Engineer: The target is a Verrucomicrobiota protein annotated as "Pathogenicity locus", possibly just one domain of it. Its sequence is: MAVLKREKKTDYAALSSSFMRIPQMKVDVARCLLDIGLTQVYQLEGRAPDSLLAEIKARKDNVREDVIAYLRMAVYFAENQPPDVRKLYPTEWM

The starting design is a 67-residue minibinder: MSERMRRARAFIRQPPGMTANQLVQLFVNELLEPPTPEERAFIRETVEAAGIDPEAFFRRLEREAAQ

A model of the two together, with the target as the first chain:
């Protein structure tokens, strides 16, 4: 049974996570990262985005097609400080 | 003030302060329907207090809500 949108609560824990410091990051992607056991941005350093996506898909159904773009952007952000702000858009990583 | 804006206000008041992205995502996730005029005024005041251009913020909010 589909959950009605109006009944869905904002995921404040995910919204509070350090992953939300990444510009353009979405709450549902931050939730995915938390659910695979990550809690801090630095833990993304050296991770392969495709490997992160596989871990997410192992735990969750109906993963959006564009999550991989967010994962690529997030790993870039973790590995490049200060980042090139022009690269901090998911559309740059499709 | 509506219940969804009361929740948003409580979250915004937590230290440390909120980034622009956190504010956008907060309101995108709380506003499953367009904001009422009262809610829009609250968002504008919150964004202005954070030093963010409210017109640029509303443009981003509308873009994100469409995704």
């Amino acid at each position: 049974m589909a959950v009605l949108k109006r009944e869905k609560k904002t995921d404040y824990a995910a919204l509070s996570s350090s992953f939300m410091r990444i510009p353009q990051m979405k709450v549902d992607v931050a939730r995915c990262l938390l659910d695979i056991g990550l809690t801090q941005v630095y833990q993304l350093e050296g991770r392969a985005p495709d490997s992160l996506l596989a871990e997410i898909k192992a735990r969750k159904d109906n993963v959006r097609e564009d999550v991989i773009a967010y994962l690529r952007m997030a790993v870039y952000f973790a590995e490049n400080q200060p980042p090139d702000v022009r690269k901090l858009y998911p559309t740059e990583w499709m | 003030m509506s219940e969804r804006m009361r929740r948003a206000r409580a979250f915004i008041r937590q230290p440390p302060g909120m980034t622009a992205n956190q504010l956008v995502q907060l309101f995108v996730n709380e506003l499953l329907e367009p904001p009422t005029p009262e809610e829009r005024a609250f968002i504008r005041e919150t964004v202005e207090a954070a030093g963010i251009d409210p017109e640029a913020f509303f443009r981003r909010l509308e873009r994100e809500a469409a995704q």

Where does it sit?

Analyst: Every structure and outcome here comes from computer prediction, with nothing measured. The site spans the target's helical Y12, L15, S16, M20 and V27, and loop residues including T10, I22, Q24, M25 and K26. The binder's second helix supplies most contacts, joined by F11 from its first helix and by E64 and Q67 near its C-terminus.

Engineer: What does swapping E to A at position 64 do?

Analyst: It makes a poorer predicted binder. E64, in the fourth helix, forms a salt bridge with the target's K26. Alanine cannot, which probably explains why no reliable pose emerges. The starting design remains the parent sequence, the one each round builds on.

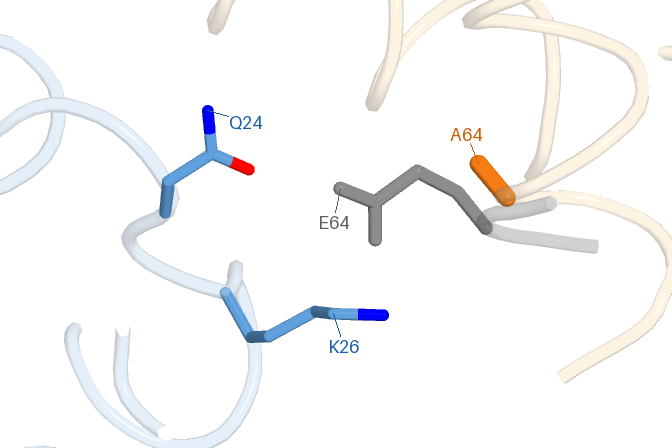
E to A at position 64 near target Q24 and K26, with the old side chain gray, the new one orange and target residues blue. Throughout, dashed lines are the polar contacts of just the one model drawn; the description keeps to bonds found in a majority of the models.

Engineer: And R to K at position 4, N to H at 29 and R to E at 63?

Analyst: That design is predicted to bind more weakly, and is dropped. In the second helix, histidine 29 loses asparagine's backbone hydrogen bond to target T10, though it lies against K8, T10 and V27. Positions 4 and 63 have no lasting contact before or after. No single swap can be blamed.

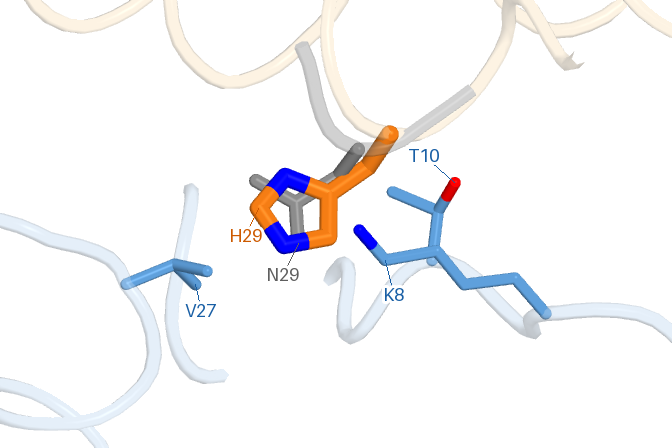
N to H at position 29, with target K8, T10 and V27.

Engineer: How about L to M at position 26?

Analyst: Predicted binding is essentially unchanged, so leucine stays. Both hydrophobic side chains rest against target Y12 and L15 from the second helix. The binder's Q25 loses its packing against target K26 and V27, at no apparent cost.

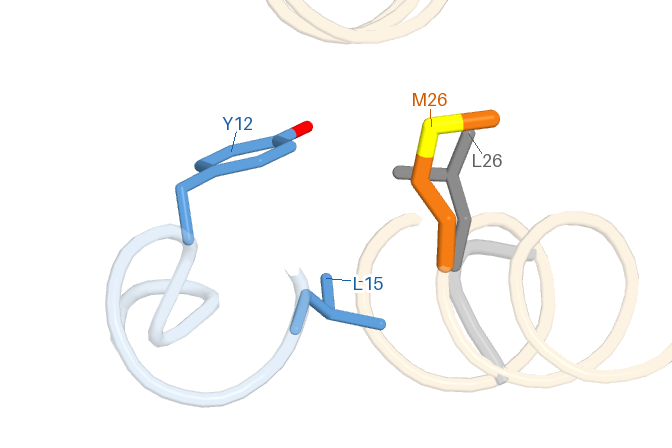
L to M at position 26, with target Y12 and L15.

Engineer: What about F to S at position 11, N to S at 21 and Q to W at 67?

Analyst: The result is a poorer predicted binder, with no dependable pose. In the parent sequence, F11 covers target Y12, L15 and S16, N21 hydrogen-bonds to the backbone of M20, I22 and M25, and Q67 bonds to K26. Disturbing any of these could be responsible, and all three swaps are discarded.

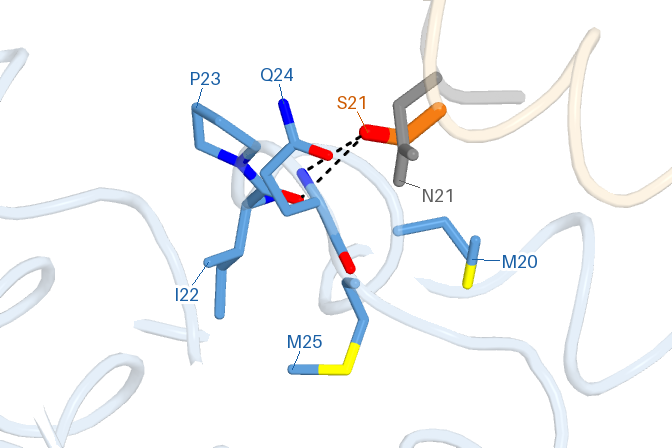
N to S at position 21, with target residues M20 and I22 through M25.

Engineer: And Q to V at position 67 alone?

Analyst: It is predicted to bind about as well, and isn't adopted. Valine gives up the terminal residue's hydrogen bond to target K26, while binder R4 gains one to the backbone of K8. The terminal bond looks dispensable.

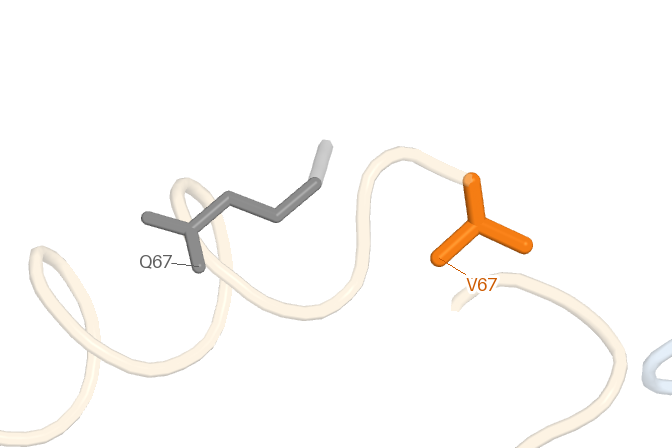
Q to V at position 67, with the old binder laid onto the new pose and no target residue close enough to draw.

Engineer: Take N to Q at position 21, E to S at 33 and R to Y at 60.

Analyst: Predicted binding is much weaker, so these are set aside. No trustworthy pose remains. Loop residue E33 has no regular contact and R60 only grazes target Q24, so suspicion falls on position 21, where an extra methylene could push the amide past its backbone partners. That swap isn't isolated, though.

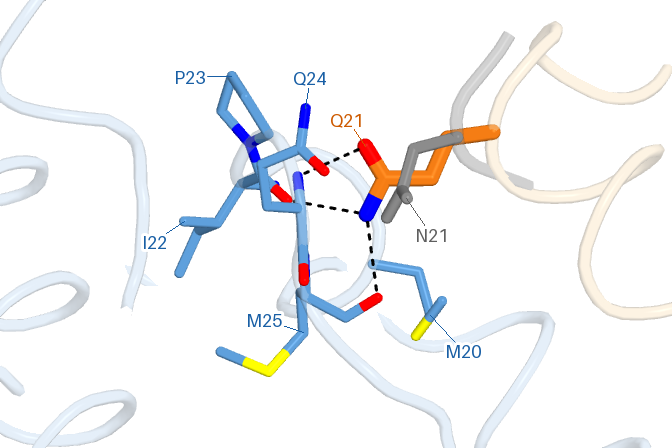
N to Q at position 21, with target residues M20 and I22 through M25.

Engineer: What comes of R to E at position 7, A to S at 8 and L to E at 26?

Analyst: A far poorer predicted binder, again without a credible pose, so the parent sequence stands. R7 and A8 in the first helix merely brush target Y12. Putting a charge where L26 meets the hydrophobic Y12 and L15 is a plausible cause, but the other swaps may contribute.

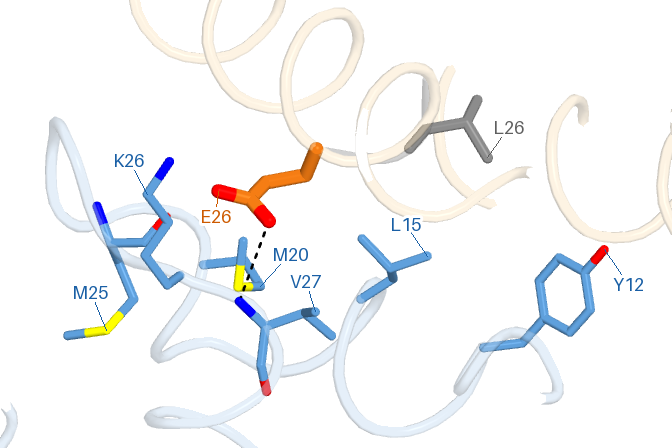
L to E at position 26, with target Y12, L15, M20, M25, K26 and V27.

Engineer: And R to Q at position 60?

Analyst: The prediction hardly moves, and arginine stays. Either side chain just skims target Q24 from the fourth helix, so the positive charge seems to matter little here.

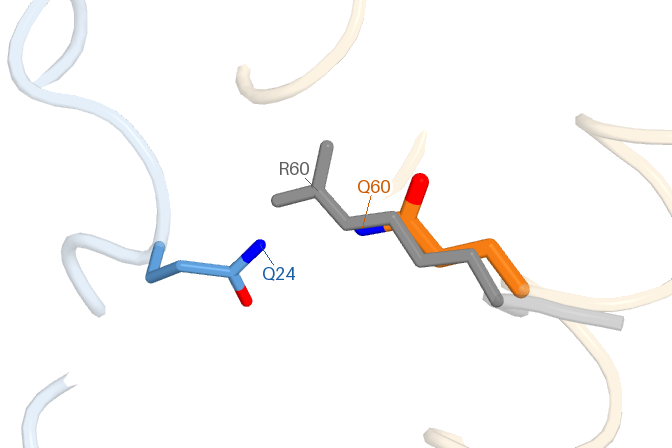
R to Q at position 60, with target Q24.

Engineer: How do V to I at position 24, L to F at 32 and E to D at 33 fare?

Analyst: Together they are predicted to bind more weakly, and are rejected. Helix position 24 and loop position 33 make no stable contact either way. Loop residue L32 grazes target R6 and K8, and phenylalanine only R6. Such small differences don't explain the decline.

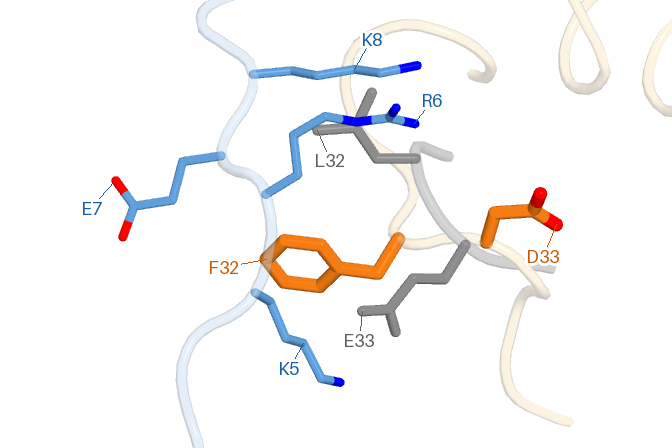
L to F at position 32 and E to D at 33, with target K5, R6, E7 and K8.

Engineer: What about N to Y at position 29?

Analyst: This is a better predicted binder and becomes the parent sequence. Tyrosine loses the backbone hydrogen bond to target T10 but lies across K8, T10 and V27. Binder M18 and Q22 now touch target L15, and Q25 bonds to the backbone of V27. Those wider adjustments may help, though histidine meets the same three residues in the earlier, weaker combination, so coverage alone guarantees nothing.

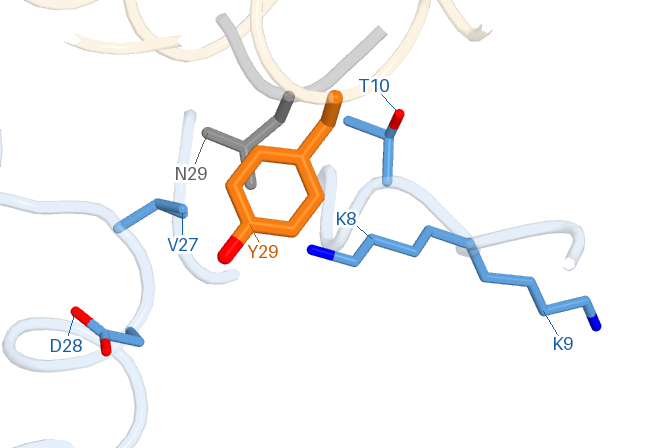
N to Y at position 29, with target K8, K9, T10, V27 and D28.

Engineer: And P to Q at position 15?

Analyst: Tighter binding is predicted, so it joins Y29 in the parent sequence. Proline has no persistent contact from this loop, glutamine only brushes target S16, and binder M18 loses its contact with L15. The contacts don't account for the gain; a more flexible loop is one possibility.

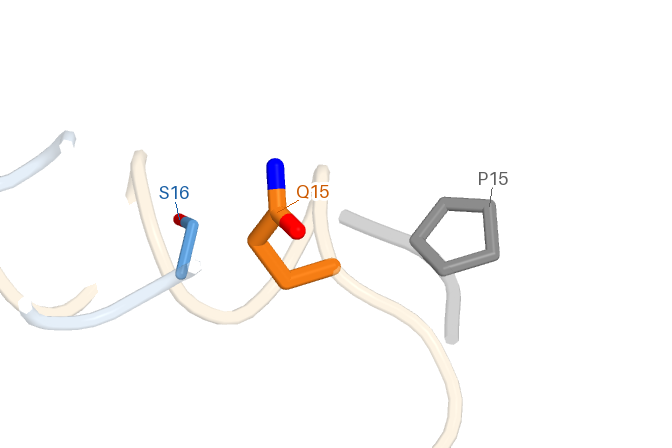
P to Q at position 15, with target S16.

Engineer: What does E to I at position 30 give?

Analyst: A much poorer predicted binder, so glutamate stays. From the second helix, E30 hydrogen-bonds to target T10 and Y12. Isoleucine's side chain cannot, and hardly reaches either. This spot apparently needs a hydrogen-bond acceptor.

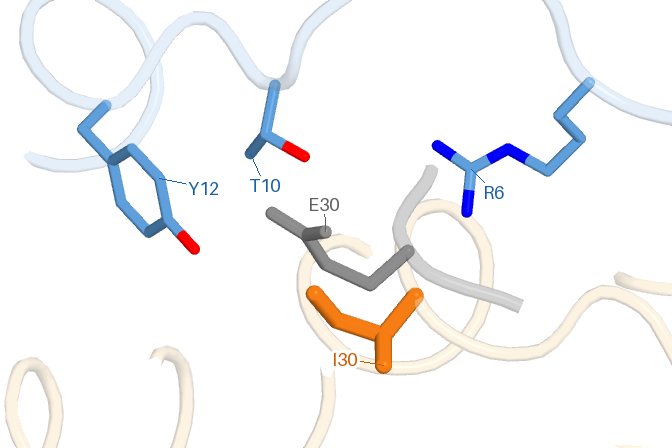
E to I at position 30, with target R6, T10 and Y12.

Engineer: And E to A at position 62?

Analyst: It is neither a better nor a poorer predicted binder, and isn't kept. Neither residue engages the target from this part of the fourth helix.

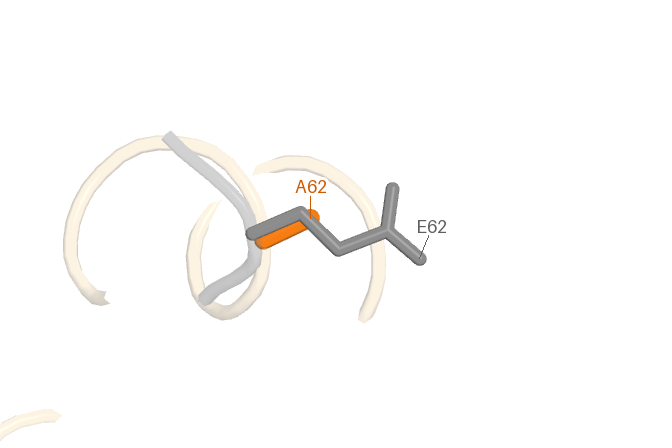
E to A at position 62, with no target residue close enough to draw.

Engineer: How about T to S at position 19, Y to E at 29 and E to D at 64?

Analyst: The combination is predicted to bind more tightly, and all three enter the parent sequence. Loop residue S19 grazes target R21 as well as M20, and the backbone of nearby G17 gains a hydrogen bond to R21. E29 touches only T10, giving up tyrosine's contacts with K8 and V27, while D64 keeps the salt bridge to K26. Extra negative charge may suit this lysine-rich stretch of the target, but the credit can't be divided.

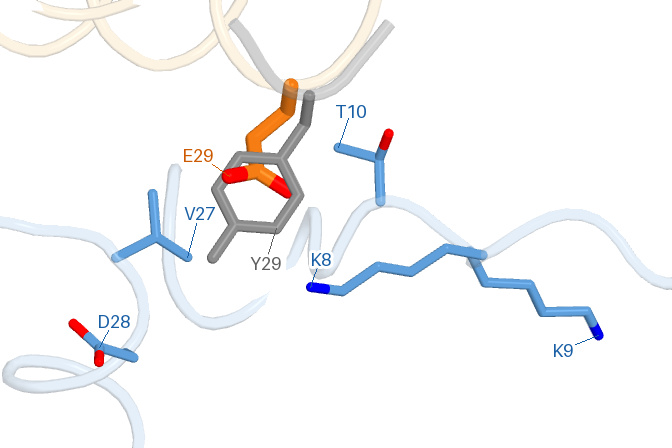
Y to E at position 29, with target K8, K9, T10, V27 and D28.

Engineer: What about N to S at position 21 by itself?

Analyst: It is a poorer predicted binder, and asparagine is retained. Serine still hydrogen-bonds to the target backbone, at I22, Q24 and M25, but loses the bond to M20 and the packing against Q24. Asparagine's amide, both donor and acceptor, presumably fits this loop more exactly.

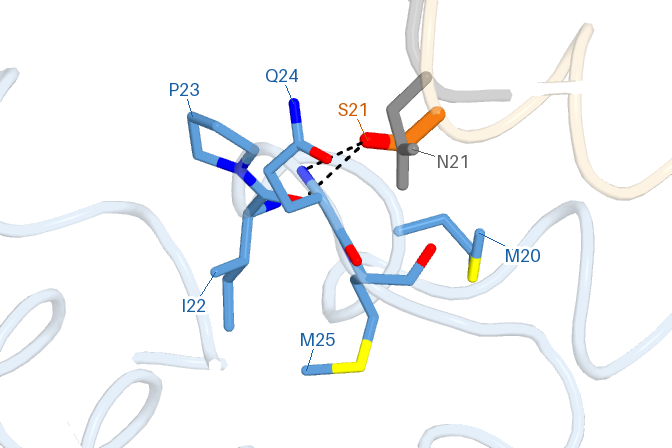
N to S at position 21, with target residues M20 and I22 through M25.

Engineer: And F to H at position 11, P to A at 16 and Q to V at 22?

Analyst: These are predicted to bind far more weakly, and are dropped. Histidine keeps target Y12 but loses L15. Valine keeps M20 but loses glutamine's hydrogen bond to the L15 backbone and its contact with R21. Loop position 16 makes no consistent contact either way. The G17 bond and D64 salt bridge also vanish, so the damage may be shared.

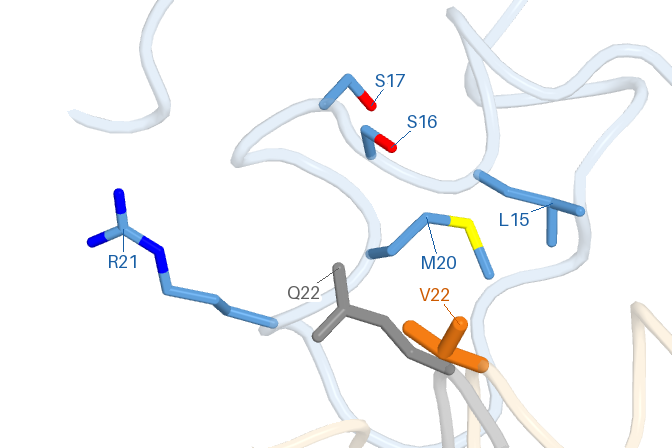
Q to V at position 22, with target L15, S16, S17, M20 and R21.

Engineer: What follows from R to K at position 4, F to W at 11 and D to N at 64?

Analyst: A far poorer predicted binder, leaving the parent sequence unchanged. K4 gains a hydrogen bond to target T10, and W11 adds packing and a hydrogen bond at S16. However, neutral N64 loses the K26 salt bridge, and the bonds from G17 to R21 and E30 to Y12 disappear. Those losses plausibly outweigh the gains, though no swap is isolated.

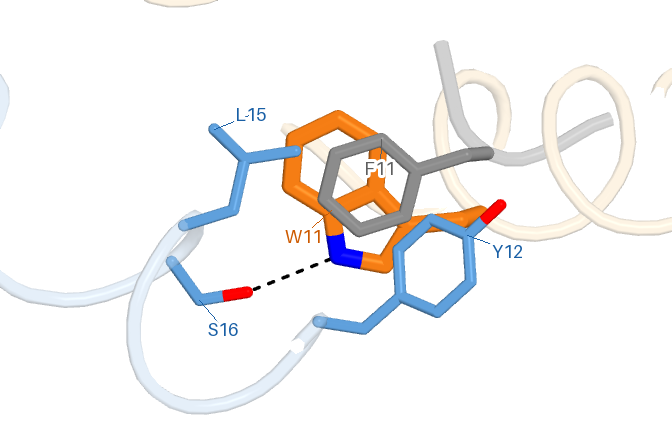
F to W at position 11, with target Y12, L15 and S16.

Engineer: And E to Q at position 30?

Analyst: Binding is predicted to be much weaker, so E30 remains. Glutamine keeps the hydrogen bond to target T10 but loses the packing there and the bond to Y12. Taken with isoleucine, this suggests the site needs the carboxylate itself.

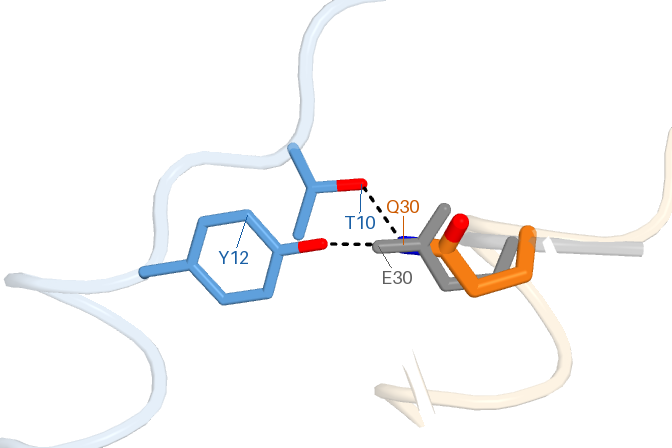
E to Q at position 30, with target T10 and Y12.

Engineer: Which design comes out best overall?

Analyst: The one carrying Q15, S19, E29 and D64. It is a far better predicted binder than the start, with a confidently modelled interface: MSERMRRARAFIRQQPGMSANQLVQLFVEELLEPPTPEERAFIRETVEAAGIDPEAFFRRLERDAAQ

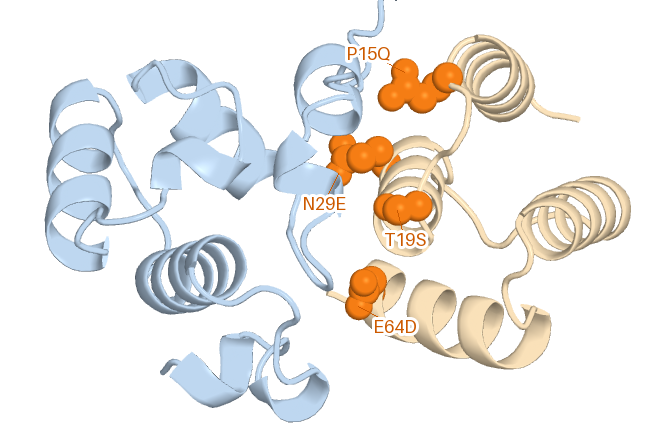
The whole final complex, with the target pale blue, the binder pale orange and side chains that differ from the start as orange spheres.

Engineer: So what does this target want from a binder?

Analyst: The predictions favor three polar anchors: glutamate at 30 for target T10 and Y12, asparagine at 21 for the backbone of M20, I22 and M25, and an acid at 64 for K26. Beside them, they favor hydrophobic cover for Y12 and L15, from phenylalanine at 11 and leucine or methionine at 26, plus glutamine at 22 for the L15 backbone, although the evidence for 11 and 22 comes only from combined swaps.

Glutamine is favored over proline at 15, and position 29 accommodates tyrosine or, alongside S19 and D64, glutamate. In the final model, the binder's G17 backbone bonds to target R21, Q25 rests on M20, and R60 and R63 meet Q24. Positions 60, 62 and 67 tolerate the single swaps tried. The predictions argue against neutralizing 30 or 64, resizing 21 and, less certainly, charging 26 or replacing F11.